Minibinder design against bacterial uracil-DNA glycosylase

This site on bacterial uracil-DNA glycosylase, a DNA repair enzyme, posed a problem of mixed chemistry. Prolines and a leucine, mostly in loops, lay among arginines, a lysine and a histidine, so a binder had to accommodate nonpolar surface and positive charge side by side. Every structure and binding effect described here was predicted by computation, and none was measured.

Target sequence: MLSIAPRKNVRTSGSSDTSRPSTAPLTLGPEWTSLLSSEFEKPYFLALQEKVERAYRAGTALPNRADLARAFMIAPADVRVVILGQDPYHTPGVADGLAFSARAGARVPPSLANIFKELRREGFATANDPDLTRFAEQGVLLLNASLSVESGLANSHAEYGWHQFTDAVIKGVSDAAEHVVFLLWGSYARKKAHLIDSTKHLILESAHPSPLSAHRGFFGNNHFARANEYLVAHGRGAIDWR

Starting binder, 71 residues: MKKYTKEELREFLEDFFEKYDKFIDQYVDFYGIENTPETARRLARQAYRLETGSTDDSDFDWDLVDEVLGL

Backbone model:
Amino acid sequence: MLSIAPRKNVRTSGSSDTSRPSTAPLTLGPEWTSLLSSEFEKPYFLALQEKVERAYRAGTALPNRADLARAFMIAPADVRVVILGQDPYHTPGVADGLAFSARAGARVPPSLANIFKELRREGFATANDPDLTRFAEQGVLLLNASLSVESGLANSHAEYGWHQFTDAVIKGVSDAAEHVVFLLWGSYARKKAHLIDSTKHLILESAHPSPLSAHRGFFGNNHFARANEYLVAHGRGAIDWR
Amino acid sequence: MKKYTKEELREFLEDFFEKYDKFIDQYVDFYGIENTPETARRLARQAYRLETGSTDDSDFDWDLVDEVLGL
């Protein structure tokens, strides 16, 4: 009776004789873990983990721990557009792990309201729903430069090492994929252009959508239509910006 | 890092405050802050940091802000 019982499932690389560092508090799928593998043993990442874990243990870090890695919900190969944000909203109940996105039922944040205004000016019938999961599911990587923040304290985790990690994410996507659109809004985000291979990808730059700067070149930038034109031209399919 | 001349900073501030009333009510309501002259001064500094992309704003001139605001 007992014939050969084939072993079907390839197990993870966790069987290595080398100690693999945890990615906690980030929960990443296997494709992201493989892509970013060189980061997880670096001293800066170990320090980042300790600081972020301490903040979550204290109950003061945002977004909710379960949402921390939501931007990574699709595999790197399925990324079609990258939008870089700064850090999560620091008001409890708002941040959902995606740049510019807010939980369903929250008031639309001012920067996101301006994003919707530009989308509508470009001719997209975008919903007034602050939850941008509908974009993320289509391959829009909504990546904050800092993935966590202290409740009530804007930009408070910027010195934790997040920027080095998210730079590696940007570069990893650039190296591993082709014909991705990178939307770099504001002078800080635009400095990240050097991480991106402009011979493989489309880089679009403008002012930041914040009300403090949107009038200086965010409105009228035509980025969403240009992204779709590029994606369609290269067989990646348009984003439904509704 | 971009440094503004005093003339460039004045033009930036004049443009910022010309547009201020168009966004300020929604902005302060969302963040739960008051729209006071001190708020306007701090938001102008934040806008300048967004414009230059740097936290080094040692060239930001508070007296010029007050002059543009008529304070």

In the starting model, binder helix 1 contacted two target stretches, R107 to P110 and P211 to R216. Helix 2 and the following loop reached target L212, R216, S187 and K191. Each round modified the incumbent, meaning the best design up to that point, and was compared with it.

Round 1. The change was F30→D in helix 1. Binder F30 had lain against target R107, P109 and P110, with a backbone hydrogen bond to R107. As a result of the change, much predicted affinity was lost, and the starting design stayed the incumbent. The variant could not be placed reliably on the target, so its contacts were unknown. A short, charged aspartate was probably a poor substitute for a ring covering prolines, even with an arginine nearby.

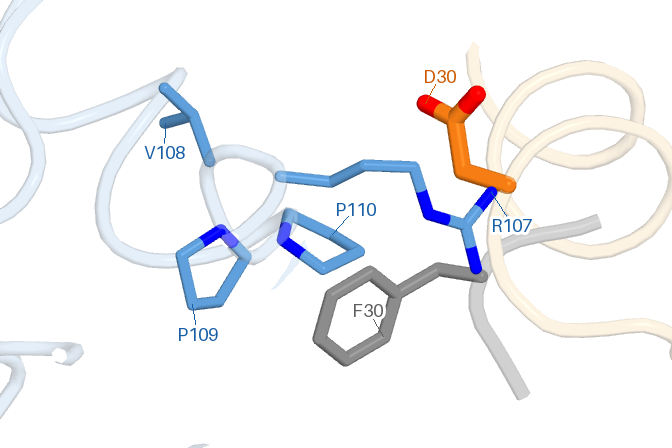
F30→D near target R107, V108, P109 and P110, with the variant laid onto the earlier pose (old side chain gray, new one orange, target residues blue). Throughout, dashed lines are the polar contacts of just the one model drawn; some don't hold up in repeat predictions, and the text doesn't count them.

Round 2. L50→Q/E51→Q altered adjacent positions in helix 2. Binder L50 had rested on target L212, while E51 had a salt bridge with target R216 and a backbone hydrogen bond to S187. For predicted binding, the pair was strongly detrimental and was discarded. Q50 only grazed the target around L212, and Q51 kept the S187 bond but met R216 with a hydrogen bond in place of the salt bridge. Binder D15 also lost its hydrogen bond to target H215, and A47 its contact with L212. Weaker nonpolar packing and the missing charge could both have contributed.

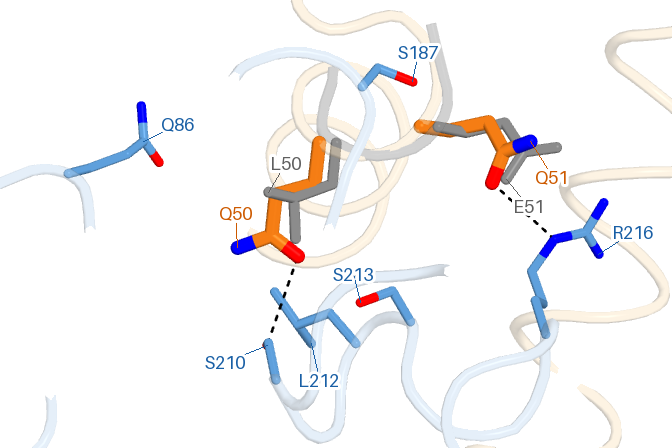
L50→Q/E51→Q with target Q86, S187, S210, L212, S213 and R216.

Round 3. F17→D/N35→D put acids in helix 1 and in the loop after it, where neither original residue had touched the target consistently. With these swapped in, the design ended up a far weaker binder in the model and was dropped. It adopted a different pose, with D17 hydrogen bonded to target S210 and S213, and D35 to target N114 and H215. These bonds belonged to another arrangement and were not additions to the old interface. F17 may have supported the binder's own fold, but the effects of the two changes could not be separated.

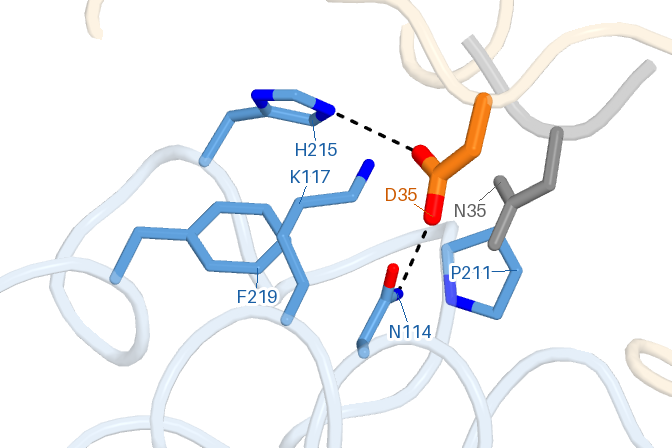
N35→D with target N114, K117, P211, H215 and F219, the old binder laid onto the new pose.

Round 4. E51→W replaced the helix 2 glutamate that paired with target R216 and bonded through its backbone to S187. Introducing it gave a decline in predicted binding, so E51 stayed. W51 retained the backbone bond but no longer contacted R216. Elsewhere, binder K19 gained a hydrogen bond to the backbone of target H215, while D15 lost its bond to H215 and Y27 its contact with target P110. The likely cost was the lost charge pairing, which extra bulk did not replace.

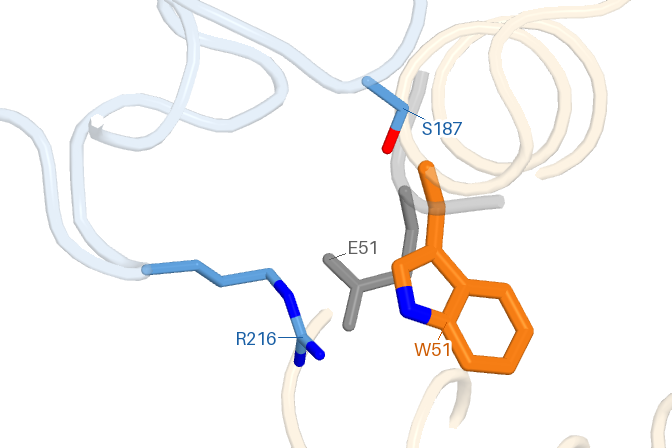
E51→W beside target S187 and R216.

Round 5. E51→I put a branched hydrocarbon at the same position, again replacing a partner of target R216 and S187. As a result, computed affinity fell sharply, and the change was rejected. No dependable pose emerged from which to read contacts. Glutamine, tryptophan and isoleucine all lacked the negative charge, which suggested that it mattered here, although glutamine had been tried only alongside another change.

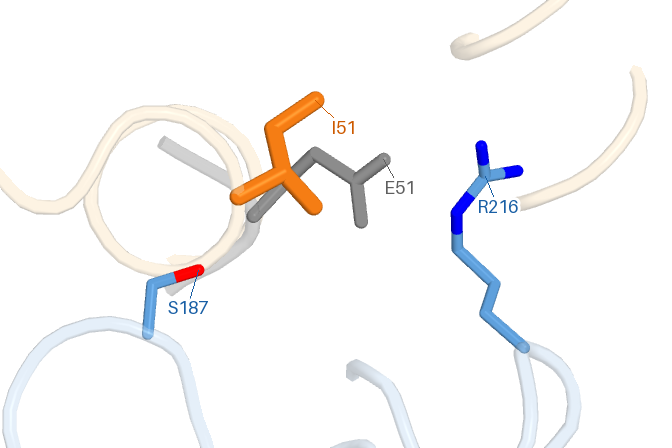
E51→I near target S187 and R216, with the variant laid onto the earlier pose.

Round 6. F30→Y added a hydroxyl to the binder ring that covered target R107, P109 and P110. As far as modelled binding went, this was beneficial, and the variant became the incumbent. Y30 covered the same residues, though without the backbone hydrogen bond to R107. Binder K22 gained contact with target H215, while the D15 bond to H215 and the Y27 contact with P110 disappeared. Tyrosine preserved a flat face suited to prolines, but the contacts did not explain its advantage over phenylalanine.

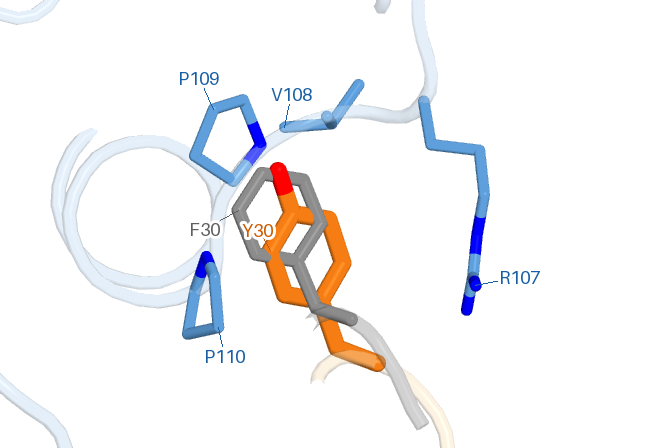
F30→Y against target R107, V108, P109 and P110.

Round 7. The changes were F23→W/T52→I. Binder F23 in helix 1 had pressed against target P211 and L212, and T52 in helix 2 had only brushed S187 and K191. With both swapped in, the design ended up a stronger predicted binder, and this new incumbent carried Y30, W23 and I52. W23 kept the contacts with P211 and L212, I52 remained marginal, and binder Y27 lost contact with L212. The larger ring plausibly covered the nonpolar patch better, although neither change was tested alone.

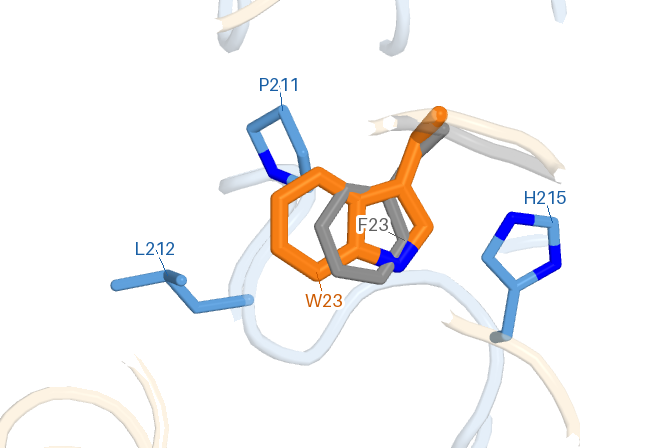
F23→W with target P211, L212 and H215.

Round 8. K19→F/Q26→M made helix 1 more hydrophobic. Binder K19 had lain against target H215 and hydrogen bonded to its backbone, whereas Q26 had no lasting target contact. Introducing the pair produced essentially no shift in computed binding, and the incumbent stood. F19 still touched H215 but without the hydrogen bond, M26 reached target P110, and binder K22 lost contact with H215. The gains and losses may have cancelled, or each may have been small.

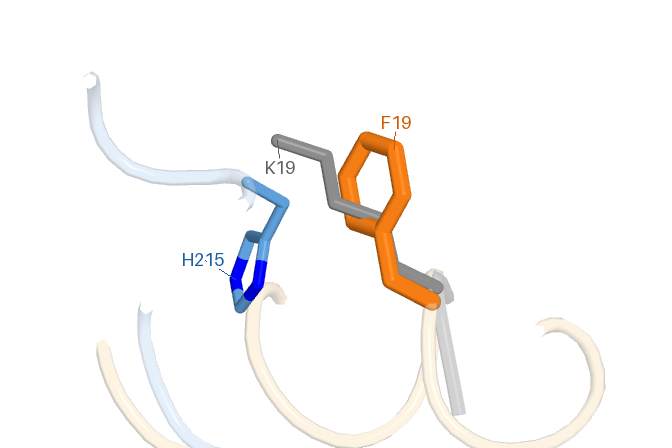
K19→F beside target H215.

Round 9. F12→L/W23→I exchanged two aromatic residues of helix 1 for smaller aliphatic ones. Binder F12 had leaned on target R216, and W23 on P211 and L212. As a result of the pair, predicted affinity was lost, and neither change was kept. L12 still met R216, but I23 reached only P211. Binder Y27 regained L212, Q26 reached P211 and D15 bonded to H215, while K19 lost its hydrogen bond, K22 left H215 and A47 left L212. Reduced coverage from position 23 was a plausible cause, though F12→L could have shared the blame.

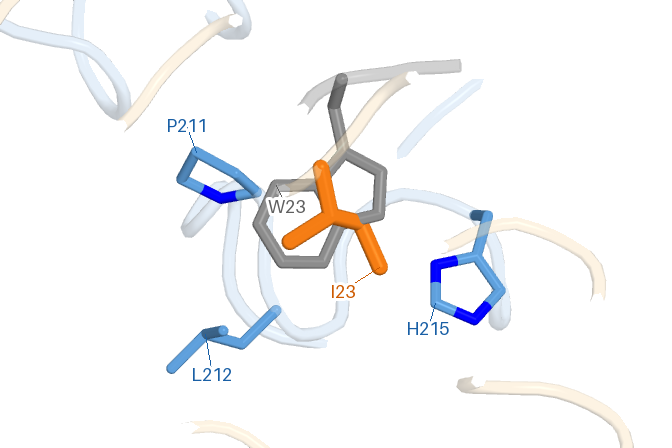
W23→I with target P211, L212 and H215.

Round 10. Y30→E placed an acid where the binder's tyrosine had covered target R107, P109 and P110. For predicted binding this was highly detrimental, and Y30 was retained. E30 formed a salt bridge with R107 and touched P110, but P109 was no longer contacted and binder D29 lost its own bridge to R107. Smaller rearrangements occurred around target L212 and H215. The new acid apparently just took over its neighbour's job while giving up the ring's packing, consistent with the aspartate result in round 1.

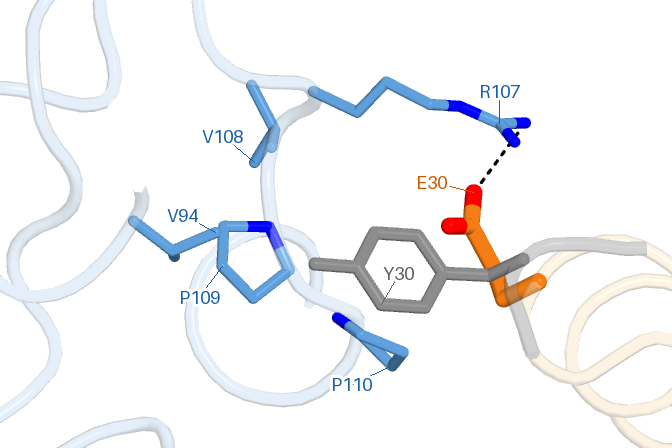
Y30→E with target V94, R107, V108, P109 and P110.

Round 11. G53→S added a side chain in the loop after helix 2, where the binder's glycine backbone had hydrogen bonded to target K191. With serine swapped in, the design ended up a weaker binder by prediction, so glycine stayed. S53 touched target S187 and Y188 and hydrogen bonded to K191, and binder W23 gained contact with H215. These contacts did not account for the decline. Glycine tolerates backbone angles that strain other residues, and the end of this helix may have needed that freedom.

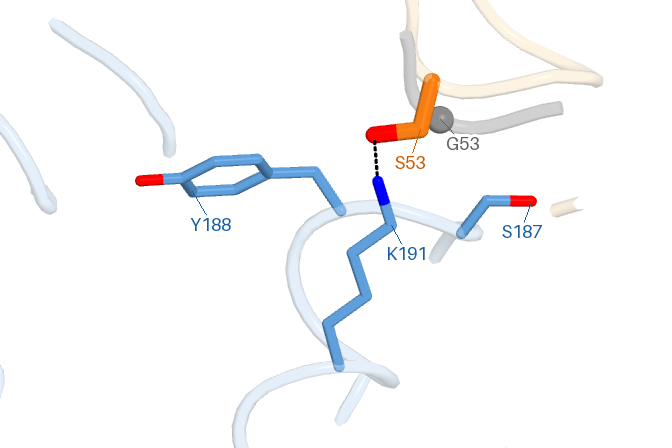
G53→S beside target S187, Y188 and K191.

Round 12. Q46→K added a positive charge in helix 2, at a binder position that had made only glancing contact with target L212. Introducing it brought a steep decline in predicted binding, and it was not kept. The model yielded no trustworthy placement, leaving the cause uncertain. Lysine may have been unwelcome near the nonpolar L212 or on a face approaching an already basic site.

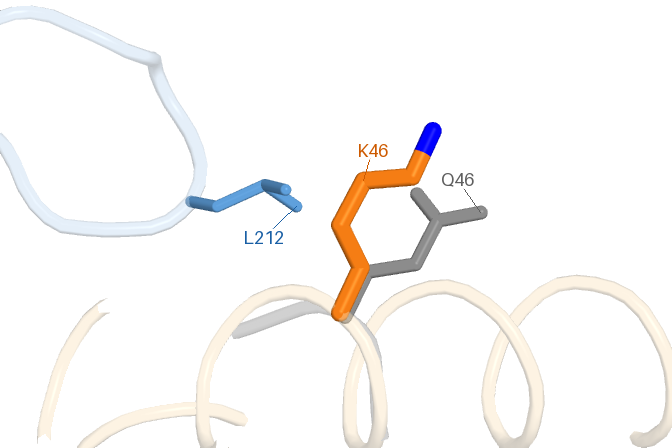
Q46→K near target L212, with the variant laid onto the earlier pose.

Round 13. D15→E/K19→F altered helix 1, where binder D15 had formed a salt bridge with target R216, and K19 had both touched H215 and bonded to its backbone. As a result, modelled affinity was neither appreciably gained nor lost, and the incumbent remained. E15 kept the bridge and also lay against R216. F19 touched H215 without a hydrogen bond, and binder K22 again lost that contact. As in round 8, position 19 seemed able to meet the histidine with either a ring or a lysine chain.

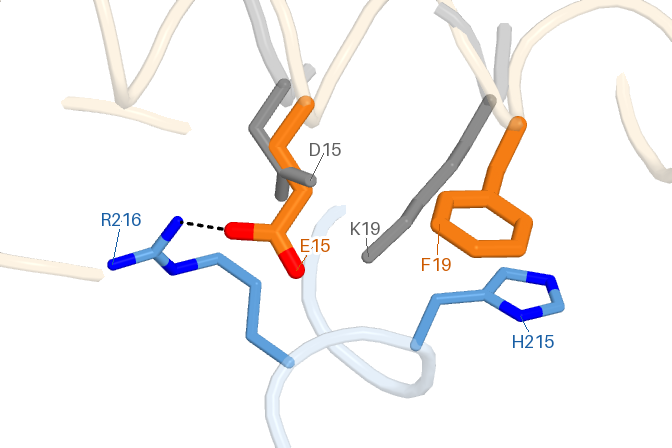
D15→E/K19→F with target H215 and R216.

Round 14. D15→E on its own lengthened the binder acid that paired with target R216. In terms of predicted binding it was about neutral, and D15 was left in place. E15 preserved the salt bridge and added packing against R216, while binder K19 lost its hydrogen bond to the H215 backbone. The flexible arginine could presumably pair with an acid of either length.

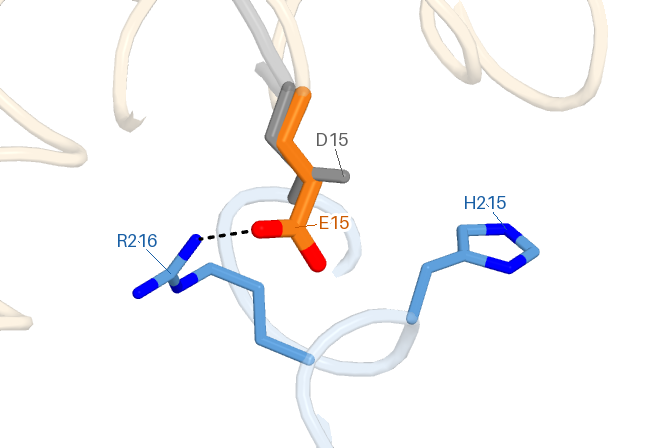
D15→E with target H215 and R216.

Round 15. D15→E/W23→I replaced both that partner of target R216 and the binder ring spanning target P211 and L212. With these swapped in, the design ended up a weaker predicted binder and was set aside. E15 held the bridge, but I23 again touched only P211. Binder Q26 reached target N114 and P211, and Y27 regained L212, while K19 lost its hydrogen bond and K22 its contact with H215. Because D15→E alone had been neutral, the decline pointed to W23→I, probably because isoleucine could not span the patch.

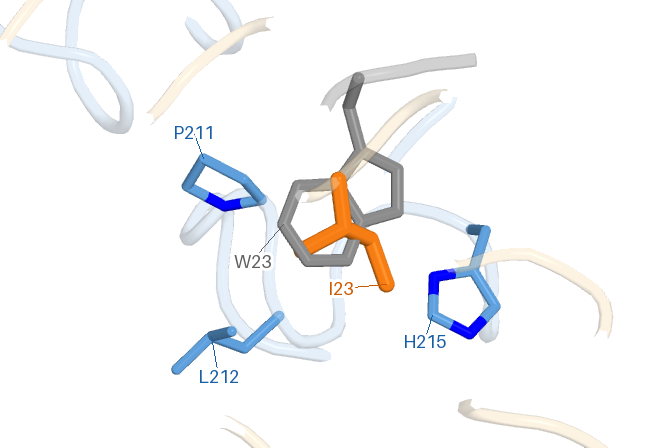
W23→I near target P211, L212 and H215.

The best design overall was the incumbent from round 7, carrying F23→W/F30→Y/T52→I. It was predicted to bind far better than the starting design, and its interface was modelled with confidence.

Final binder: MKKYTKEELREFLEDFFEKYDKWIDQYVDYYGIENTPETARRLARQAYRLEIGSTDDSDFDWDLVDEVLGL

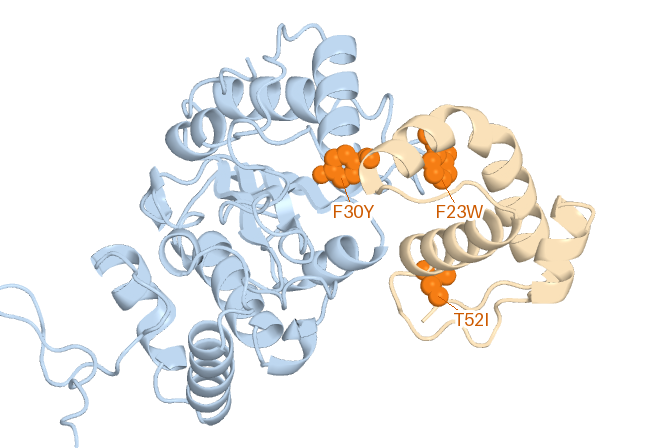
The final complex, with the target pale blue, the binder pale orange and the side chains that differ from the start as orange spheres.

Taken together, the predictions favored broad aromatic side chains over the target's prolines: tyrosine at binder position 30 against R107, P109 and P110, and tryptophan at 23 across P211 and L212. Binder Y27 and Y31 added proline contacts, while F16, L43 and A47 surrounded target L212, though none of these was varied. Around this nonpolar centre, the models favored acids facing arginines, with glutamate at 51 and either acid at 15 for target R216, and the unvaried D29 for R107. Position 19 accepted lysine or phenylalanine in the combinations tried, and glycine was preferred to serine at 53. The predictions argued against an acid at 30, removing the charge at 51, shrinking 23 to isoleucine, lysine at 46, and the paired acids at 17 and 35.